# Nanobody substitutions against a TetR family protein

The target is the TetR family transcriptional regulator C-terminal domain-containing protein from Brevibacterium permense.

Target sequence: MLHRRWQQRLSAKRWPEDPRLAIREAWCEALPLDDDRRLETHVWLASSITARSVSARQALGSINEGLDRLCANTIEVYTGRVGDASARTALRAFTDGLALNGIVDPERFTPSVVESSLDLYLDGLQRPDQ

Starting nanobody, numbered sequentially: QVQLQESGGGLVEAGGSLRLSCLGSGLTSKIMLRGWFRQAPGKEREFVASIRQTGGGTNYADSVKGRFTISRDNAKNTVYLQMSSLKPEDTAVYYCAGLSLVDEYVWGQGTQVTVSS

Backbone model:
Amino acid sequence: MLHRRWQQRLSAKRWPEDPRLAIREAWCEALPLDDDRRLETHVWLASSITARSVSARQALGSINEGLDRLCANTIEVYTGRVGDASARTALRAFTDGLALNGIVDPERFTPSVVESSLDLYLDGLQRPDQ
Amino acid sequence: QVQLQESGGGLVEAGGSLRLSCLGSGLTSKIMLRGWFRQAPGKEREFVASIRQTGGGTNYADSVKGRFTISRDNAKNTVYLQMSSLKPEDTAVYYCAGLSLVDEYVWGQGTQVTVSS
Repeated sequence: MLHRRWQQRLSAKRWPEDPRLAIREAWCEALPLDDDRRLETHVWLASSITARSVSARQALGSINEGLDRLCANTIEVYTGRVGDASARTALRAFTDGLALNGIVDPERFTPSVVESSLDLYLDGLQRPDQ
Repeated sequence: QVQLQESGGGLVEAGGSLRLSCLGSGLTSKIMLRGWFRQAPGKEREFVASIRQTGGGTNYADSVKGRFTISRDNAKNTVYLQMSSLKPEDTAVYYCAGLSLVDEYVWGQGTQVTVSS
């Protein structure tokens, strides 16, 4: 259910033409920046620790597949580099860290801090001059 | 649904040139990156070139740099691959591809390029 809400929001969203802005908006949908996204992030985190039923593990798997795809597509769309597995893994680890801390330490990881940290990371992915 | 269709493949002598075209149709407004991949018999599909839908950024595999040029015509919803100085090792099925931010790659059906020695 929560996986479908996230997927529906991403499917309905009109993305800016600027890839940097589009990437930022997409990641903001996956981070705990308002009450709905906090609920979604909380469920993802709790499921990662406690999911035991087949249906709960399948729902978690669907969320993680979506996050992995967003990571891969972010790197490829933003940098043009295809097949950069290290960059994909680093982005996933970083955004998981933002999501986790937005739930467990919300007084430090306020929405504005999460957004600023995301911006700093994405700016570091700038395509090097050839 | 986005659909991609390649054209322009064929047989060419080593040192020759070909221009591939990739026509997009459907809801292509979500596509942010277009590109070309190729697959030789018995090998995995490999990246050749990419172009951002906006902003003009391009990227090339090392094996084709200086010989291949990717370009686009947004009014025709078409991406091109100009191949020059062709070598027998460029022989492959060439696939055009499109990538949105949130979906899997969209692939064309492929077009054969054969470079004779």

All structures and outcomes here come from computation, not experiment.

## Variant 1

Problem: Is the binder substitution Leu99 to Ala predicted to improve or spoil binding?

Solution: It is predicted to spoil it. Leu99, in CDR3, rests against target Asn73 and Glu76, whereas alanine only grazes target Val77. The small side chain probably leaves this surface uncovered. The starting design remains the reference, the best so far.

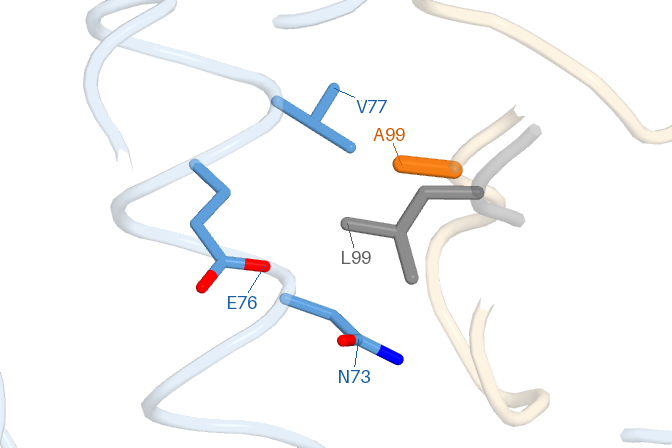
Leu99 to Ala, with the old side chain gray, the new one orange, and target Asn73, Glu76 and Val77 blue. Here and below, any dashes link polar atoms that lie close in one sampled model; the text counts only contacts that most of the models share.

## Variant 2

Problem: Does Asp103 to Asn strengthen, weaken or preserve modelled binding?

Solution: It weakens it greatly, by this estimate. Asp103, in CDR3, hydrogen-bonds through its backbone to target Asn73, and the variant cannot be placed reliably. Asparagine has the same backbone, so that contact does not explain the loss.

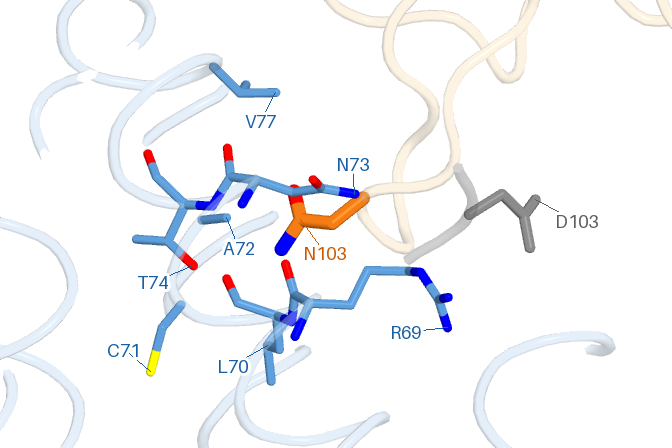
Asp103 to Asn, overlaid on the reference pose, with target Arg69, Leu70 and Asn73.

## Variant 3

Problem: How would you characterise the computed outcome of Leu101 to Val?

Solution: Predicted binding is severely impaired. Leu101, in CDR3, nestles among target Ala22, Ile23, Ala26 and Leu70 while its backbone bonds to target Asn73. Valine yields no dependable pose, perhaps because it cannot fill this hydrophobic pocket.

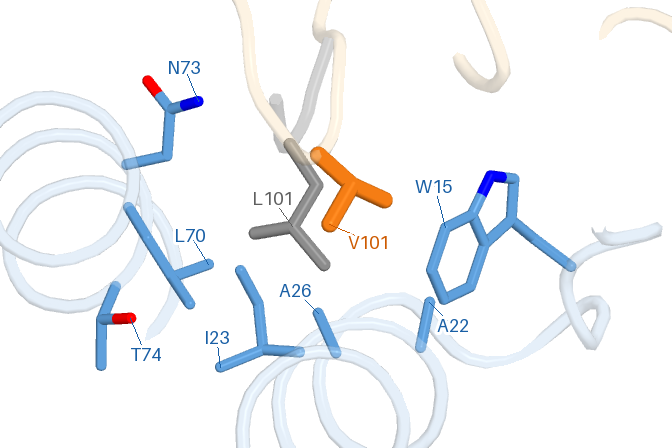
Leu101 to Val, with target Ala22, Ile23, Ala26 and Leu70.

## Variant 4

Problem: How is predicted binding affected by Leu101 to Ile?

Solution: Very negatively. Leucine's fit in the pocket gives way to an uncertain complex. Isoleucine is equally large and also hydrophobic but branches nearer the backbone, which suggests that shape matters here.

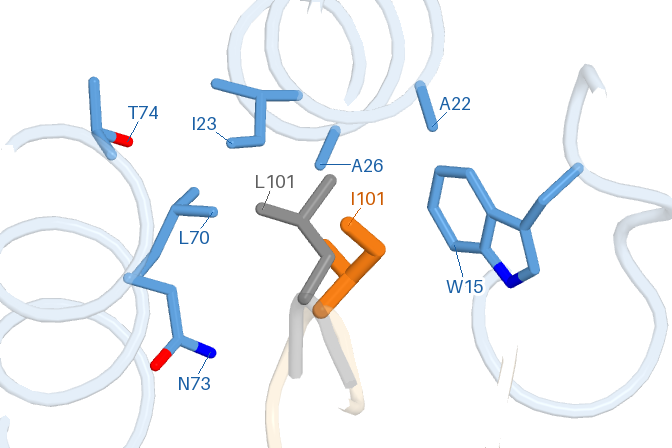
Leu101 to Ile, with target Ala22, Ile23, Ala26 and Leu70.

## Variant 5

Problem: Is Leu33 to His good news, bad news or neither for predicted binding?

Solution: Very bad news. Leu33, in CDR1, lies against target Glu76, and with histidine the binder finds no convincing position. A rigid, polar ring may fit poorly in leucine's place.

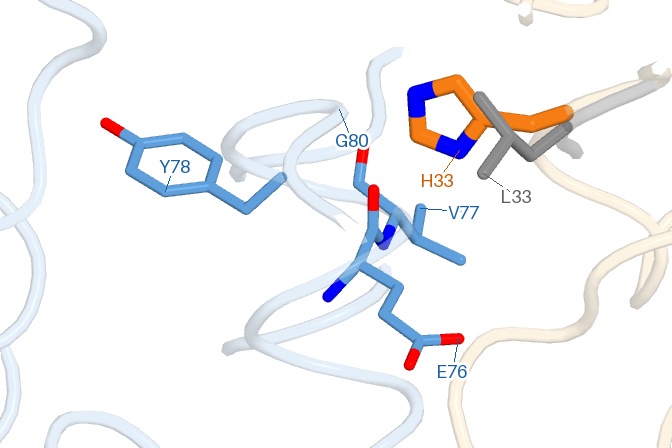
Leu33 to His, overlaid on the reference pose, with target Glu76 and Val77.

## Variant 6

Problem: What happens to computed affinity when Gly57 to Leu is introduced?

Solution: Computed affinity rises. Gly57, in CDR2, has no lasting target contact, while leucine leans on target Thr79. Binder Arg52 and Thr54 also gain contact with target Pro19, so replacing flexible glycine may help settle the loop. This variant becomes the reference.

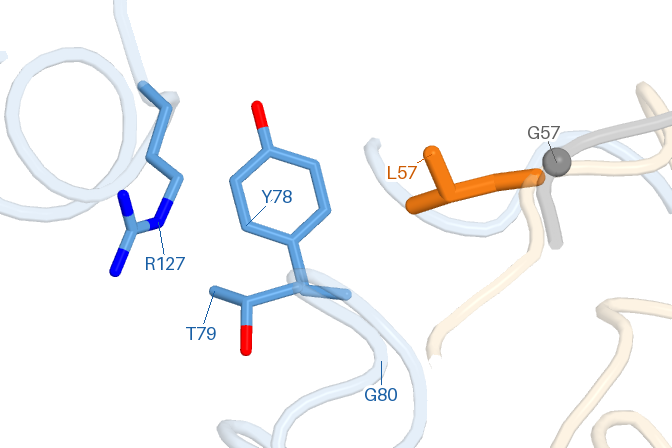
Gly57 to Leu, with target Tyr78, Thr79 and Gly80.

## Variant 7

Problem: Is Met32 to Tyr expected to improve or spoil binding?

Solution: It is expected to improve it. Met32, in CDR1, touches target Trp15, Ala22 and Val77. Tyrosine trades Trp15 for target Pro19 and hydrogen-bonds to the backbone of target Pro16. A ring with a polar tip plausibly suits this nonpolar patch edged by exposed backbone.

Binder Lys30 also gains packing with target Trp15 and Glu17 and a salt bridge to the latter, while binder Thr54 loses its bond to Glu17's backbone and its packing with Pro19. The substitution is carried forward.

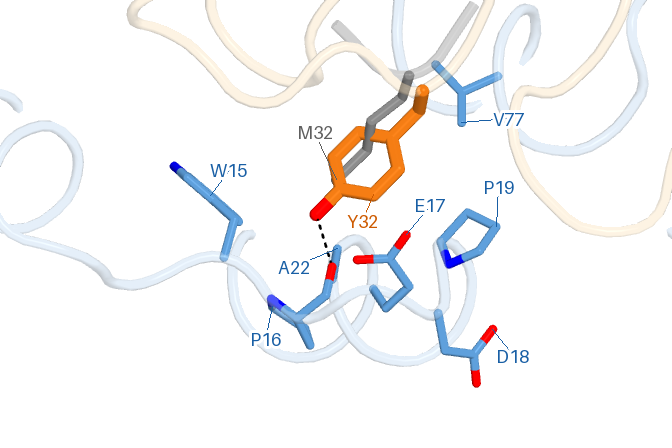
Met32 to Tyr, with target Trp15, Pro16, Pro19, Ala22 and Val77.

## Variant 8

Problem: Does Thr54 to Val strengthen, weaken or preserve modelled binding?

Solution: It roughly preserves it, by this estimate. Thr54, in CDR2, now only brushes target Glu17 and Pro19. The similarly sized valine sits against Pro19 to little apparent benefit, so the reference keeps threonine.

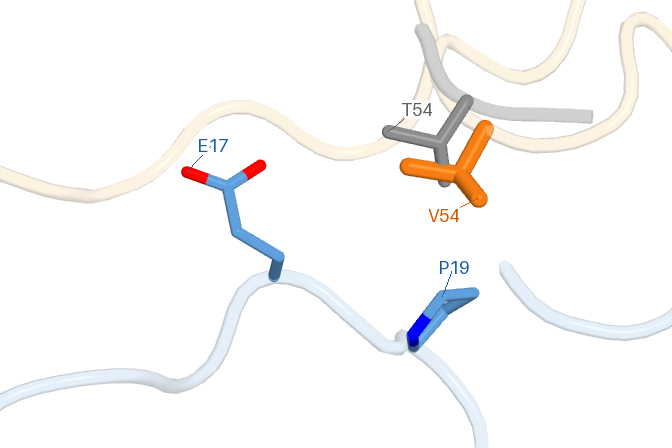
Thr54 to Val, with target Glu17 and Pro19.

## Variant 9

Problem: How would you characterise the computed outcome of Glu104 to Phe?

Solution: Predicted binding is greatly impaired. Glu104, in CDR3, forms a salt bridge with target Arg69. Phenylalanine touches that arginine but cannot balance its charge, a likely cause of the loss. Binder Lys30 also parts from target Glu17, and binder Leu33 from target Val77.

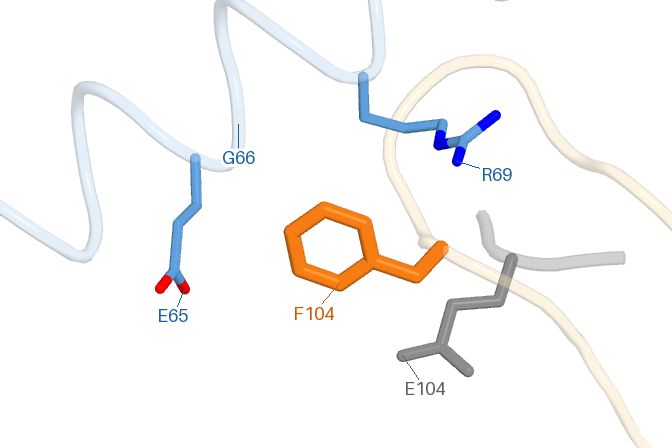
Glu104 to Phe, with target Glu65, Gly66 and Arg69.

## Variant 10

Problem: How is predicted binding affected by Leu57 to Val?

Solution: It isn't, really. Valine gives up leucine's contact with target Thr79 and merely skims target Asp129. The earlier gain here may therefore owe more to replacing glycine than to touching Thr79. Leucine stays in the reference.

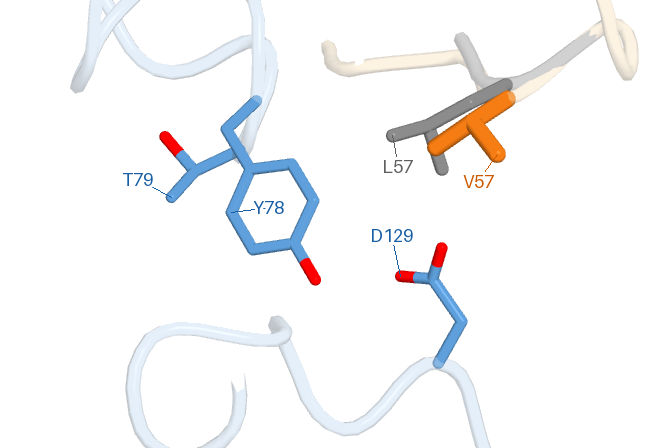
Leu57 to Val, with target Tyr78, Thr79 and Asp129.

## Variant 11

Problem: Is Glu104 to Pro good news, bad news or neither for predicted binding?

Solution: Very bad news. No trustworthy pose emerges. Proline removes the charge that pairs with target Arg69, and its constrained backbone may also distort CDR3.

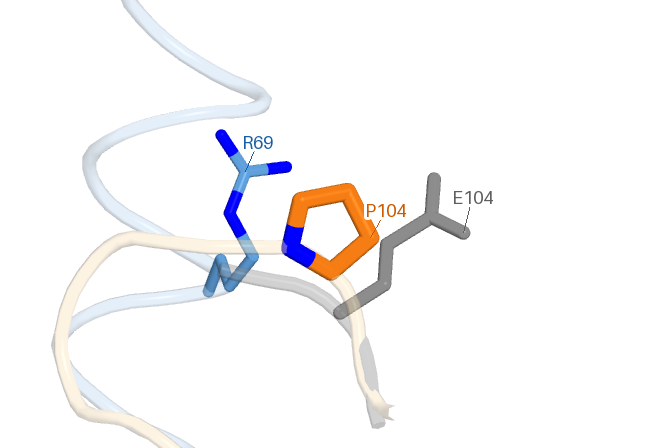
Glu104 to Pro, with target Arg69.

## Variant 12

Problem: What happens to computed affinity when Leu101 to Gln is introduced?

Solution: Computed affinity falls sharply. In the reference, Leu101 contacts target Trp15, Ala22 and Ile23 and keeps its backbone bond to target Asn73. With glutamine, the binder's placement is uncertain. A polar amide is probably costly to bury in this pocket.

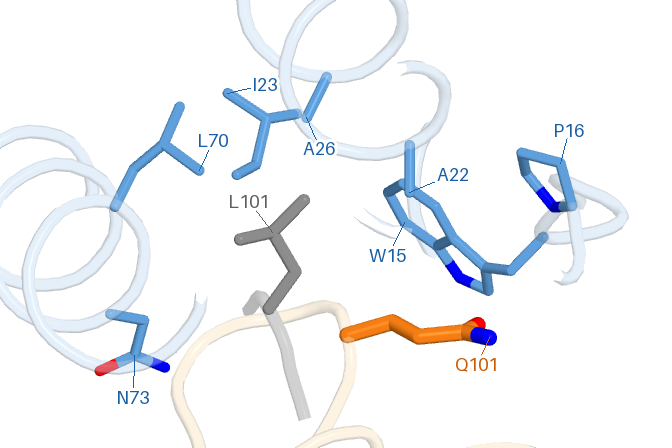
Leu101 to Gln, overlaid on the reference pose, with target Trp15, Ala22 and Ile23.

## Variant 13

Problem: Is Tyr105 to Arg predicted to improve or spoil binding?

Solution: It is predicted to improve it. Tyr105, in CDR3, lies against target Glu76 and hydrogen-bonds to it. Arginine forms a salt bridge instead, which seems a better match for the carboxylate.

Binder Arg52 also gains a bond to the backbone of target Val77. Meanwhile binder Lys30 loses its packing and salt bridge with target Glu17, and binder Asn59 its bond to the backbone of target Thr79. This variant becomes the reference.

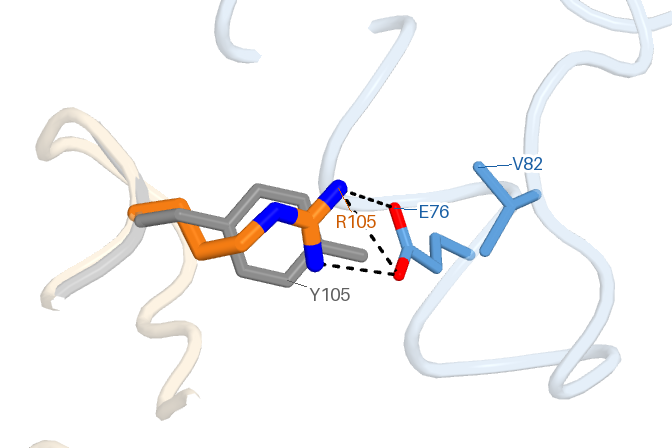
Tyr105 to Arg, with target Glu76 and Val82.

## Variant 14

Problem: Does Lys30 to Tyr strengthen, weaken or preserve modelled binding?

Solution: It weakens it greatly, by this estimate. Either residue at this CDR1 position touches target Trp15. The backbone of binder Val102 gains a hydrogen bond to target Arg69, while binder Leu33 loses contact with target Val77. These shifts do not readily explain so large a drop.

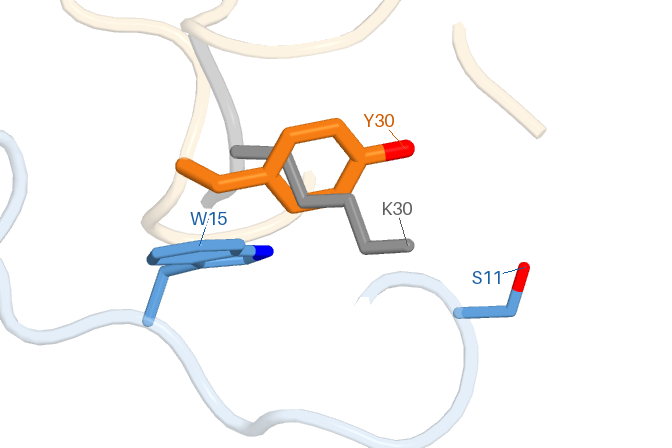
Lys30 to Tyr, with target Ser11 and Trp15.

## Variant 15

Problem: How would you characterise the computed outcome of Ser100 to Gly?

Solution: Predicted binding is impaired. The backbone hydrogen bond from this CDR3 position to target Asn73 survives, so the contacts offer no explanation. Glycine may make the loop too flexible.

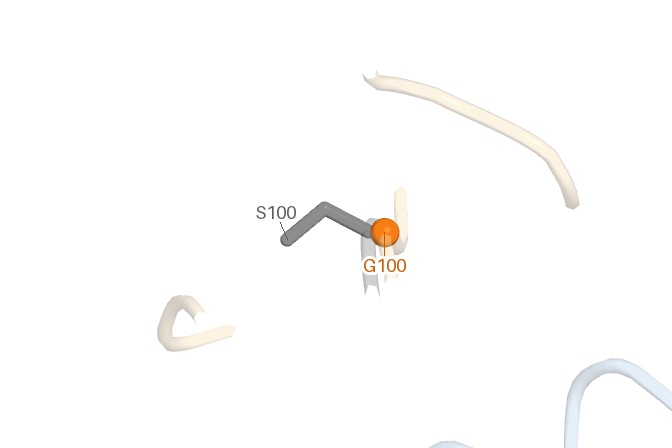
Ser100 to Gly, with no target residue near enough to draw.

## Variant 16

Problem: How is predicted binding affected by Leu99 to Lys?

Solution: Very negatively. Leu99 covers target Asn73, Glu76 and Val77. Lysine keeps the Asn73 and Glu76 contacts, adding a hydrogen bond and a salt bridge respectively, but both it and binder Leu33 lose Val77. As with alanine, the result suggests that this site needs nonpolar bulk, which the new polar bonds cannot replace.

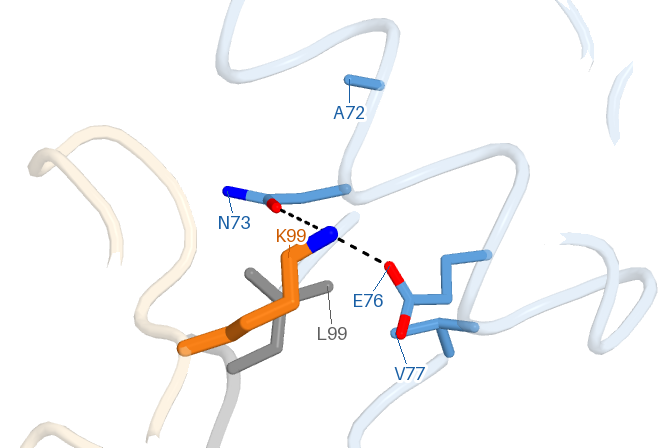
Leu99 to Lys, with target Asn73, Glu76 and Val77.

## The resulting design

The best design is variant 13, which combines Met32 to Tyr, Gly57 to Leu and Tyr105 to Arg. It is predicted to bind far better than the starting nanobody, and its interface is modelled with confidence.

Final sequence: QVQLQESGGGLVEAGGSLRLSCLGSGLTSKIYLRGWFRQAPGKEREFVASIRQTGGLTNYADSVKGRFTISRDNAKNTVYLQMSSLKPEDTAVYYCAGLSLVDERVWGQGTQVTVSS

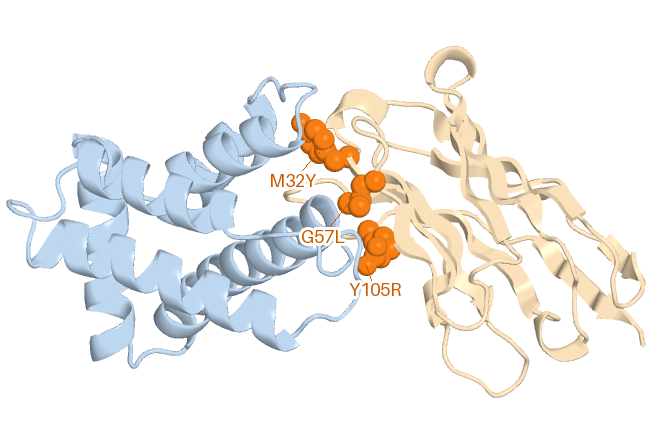
The final complex, with the target pale blue, the binder pale orange and the substituted side chains as orange spheres.

## What this target wants

The predictions favor an interface built around CDR3. Binder Leu101 fills a hydrophobic pocket, binder Leu99 covers the helix around target Val77, and the backbones of binder Ser100, Leu101 and Asp103 bond to target Asn73. Complementary charges lie alongside: binder Glu104 with target Arg69, and binder Arg105 with target Glu76.

In CDR1 they favor lysine at 30, tyrosine at 32 and leucine at 33. CDR2 appears more tolerant, accepting threonine or valine at 54 and preferring leucine or valine to glycine at 57. Binder Arg52 and Asn59 bond to the target's backbone, and framework Phe37 and Phe47 meet target Val82, though no variant tests these positions.

The predictions argue against reshaping the leucine at 101, putting polar side chains at 33, 99 or 101, shrinking 99 or 100, removing the negative charge at 103 or 104, or placing tyrosine at 30.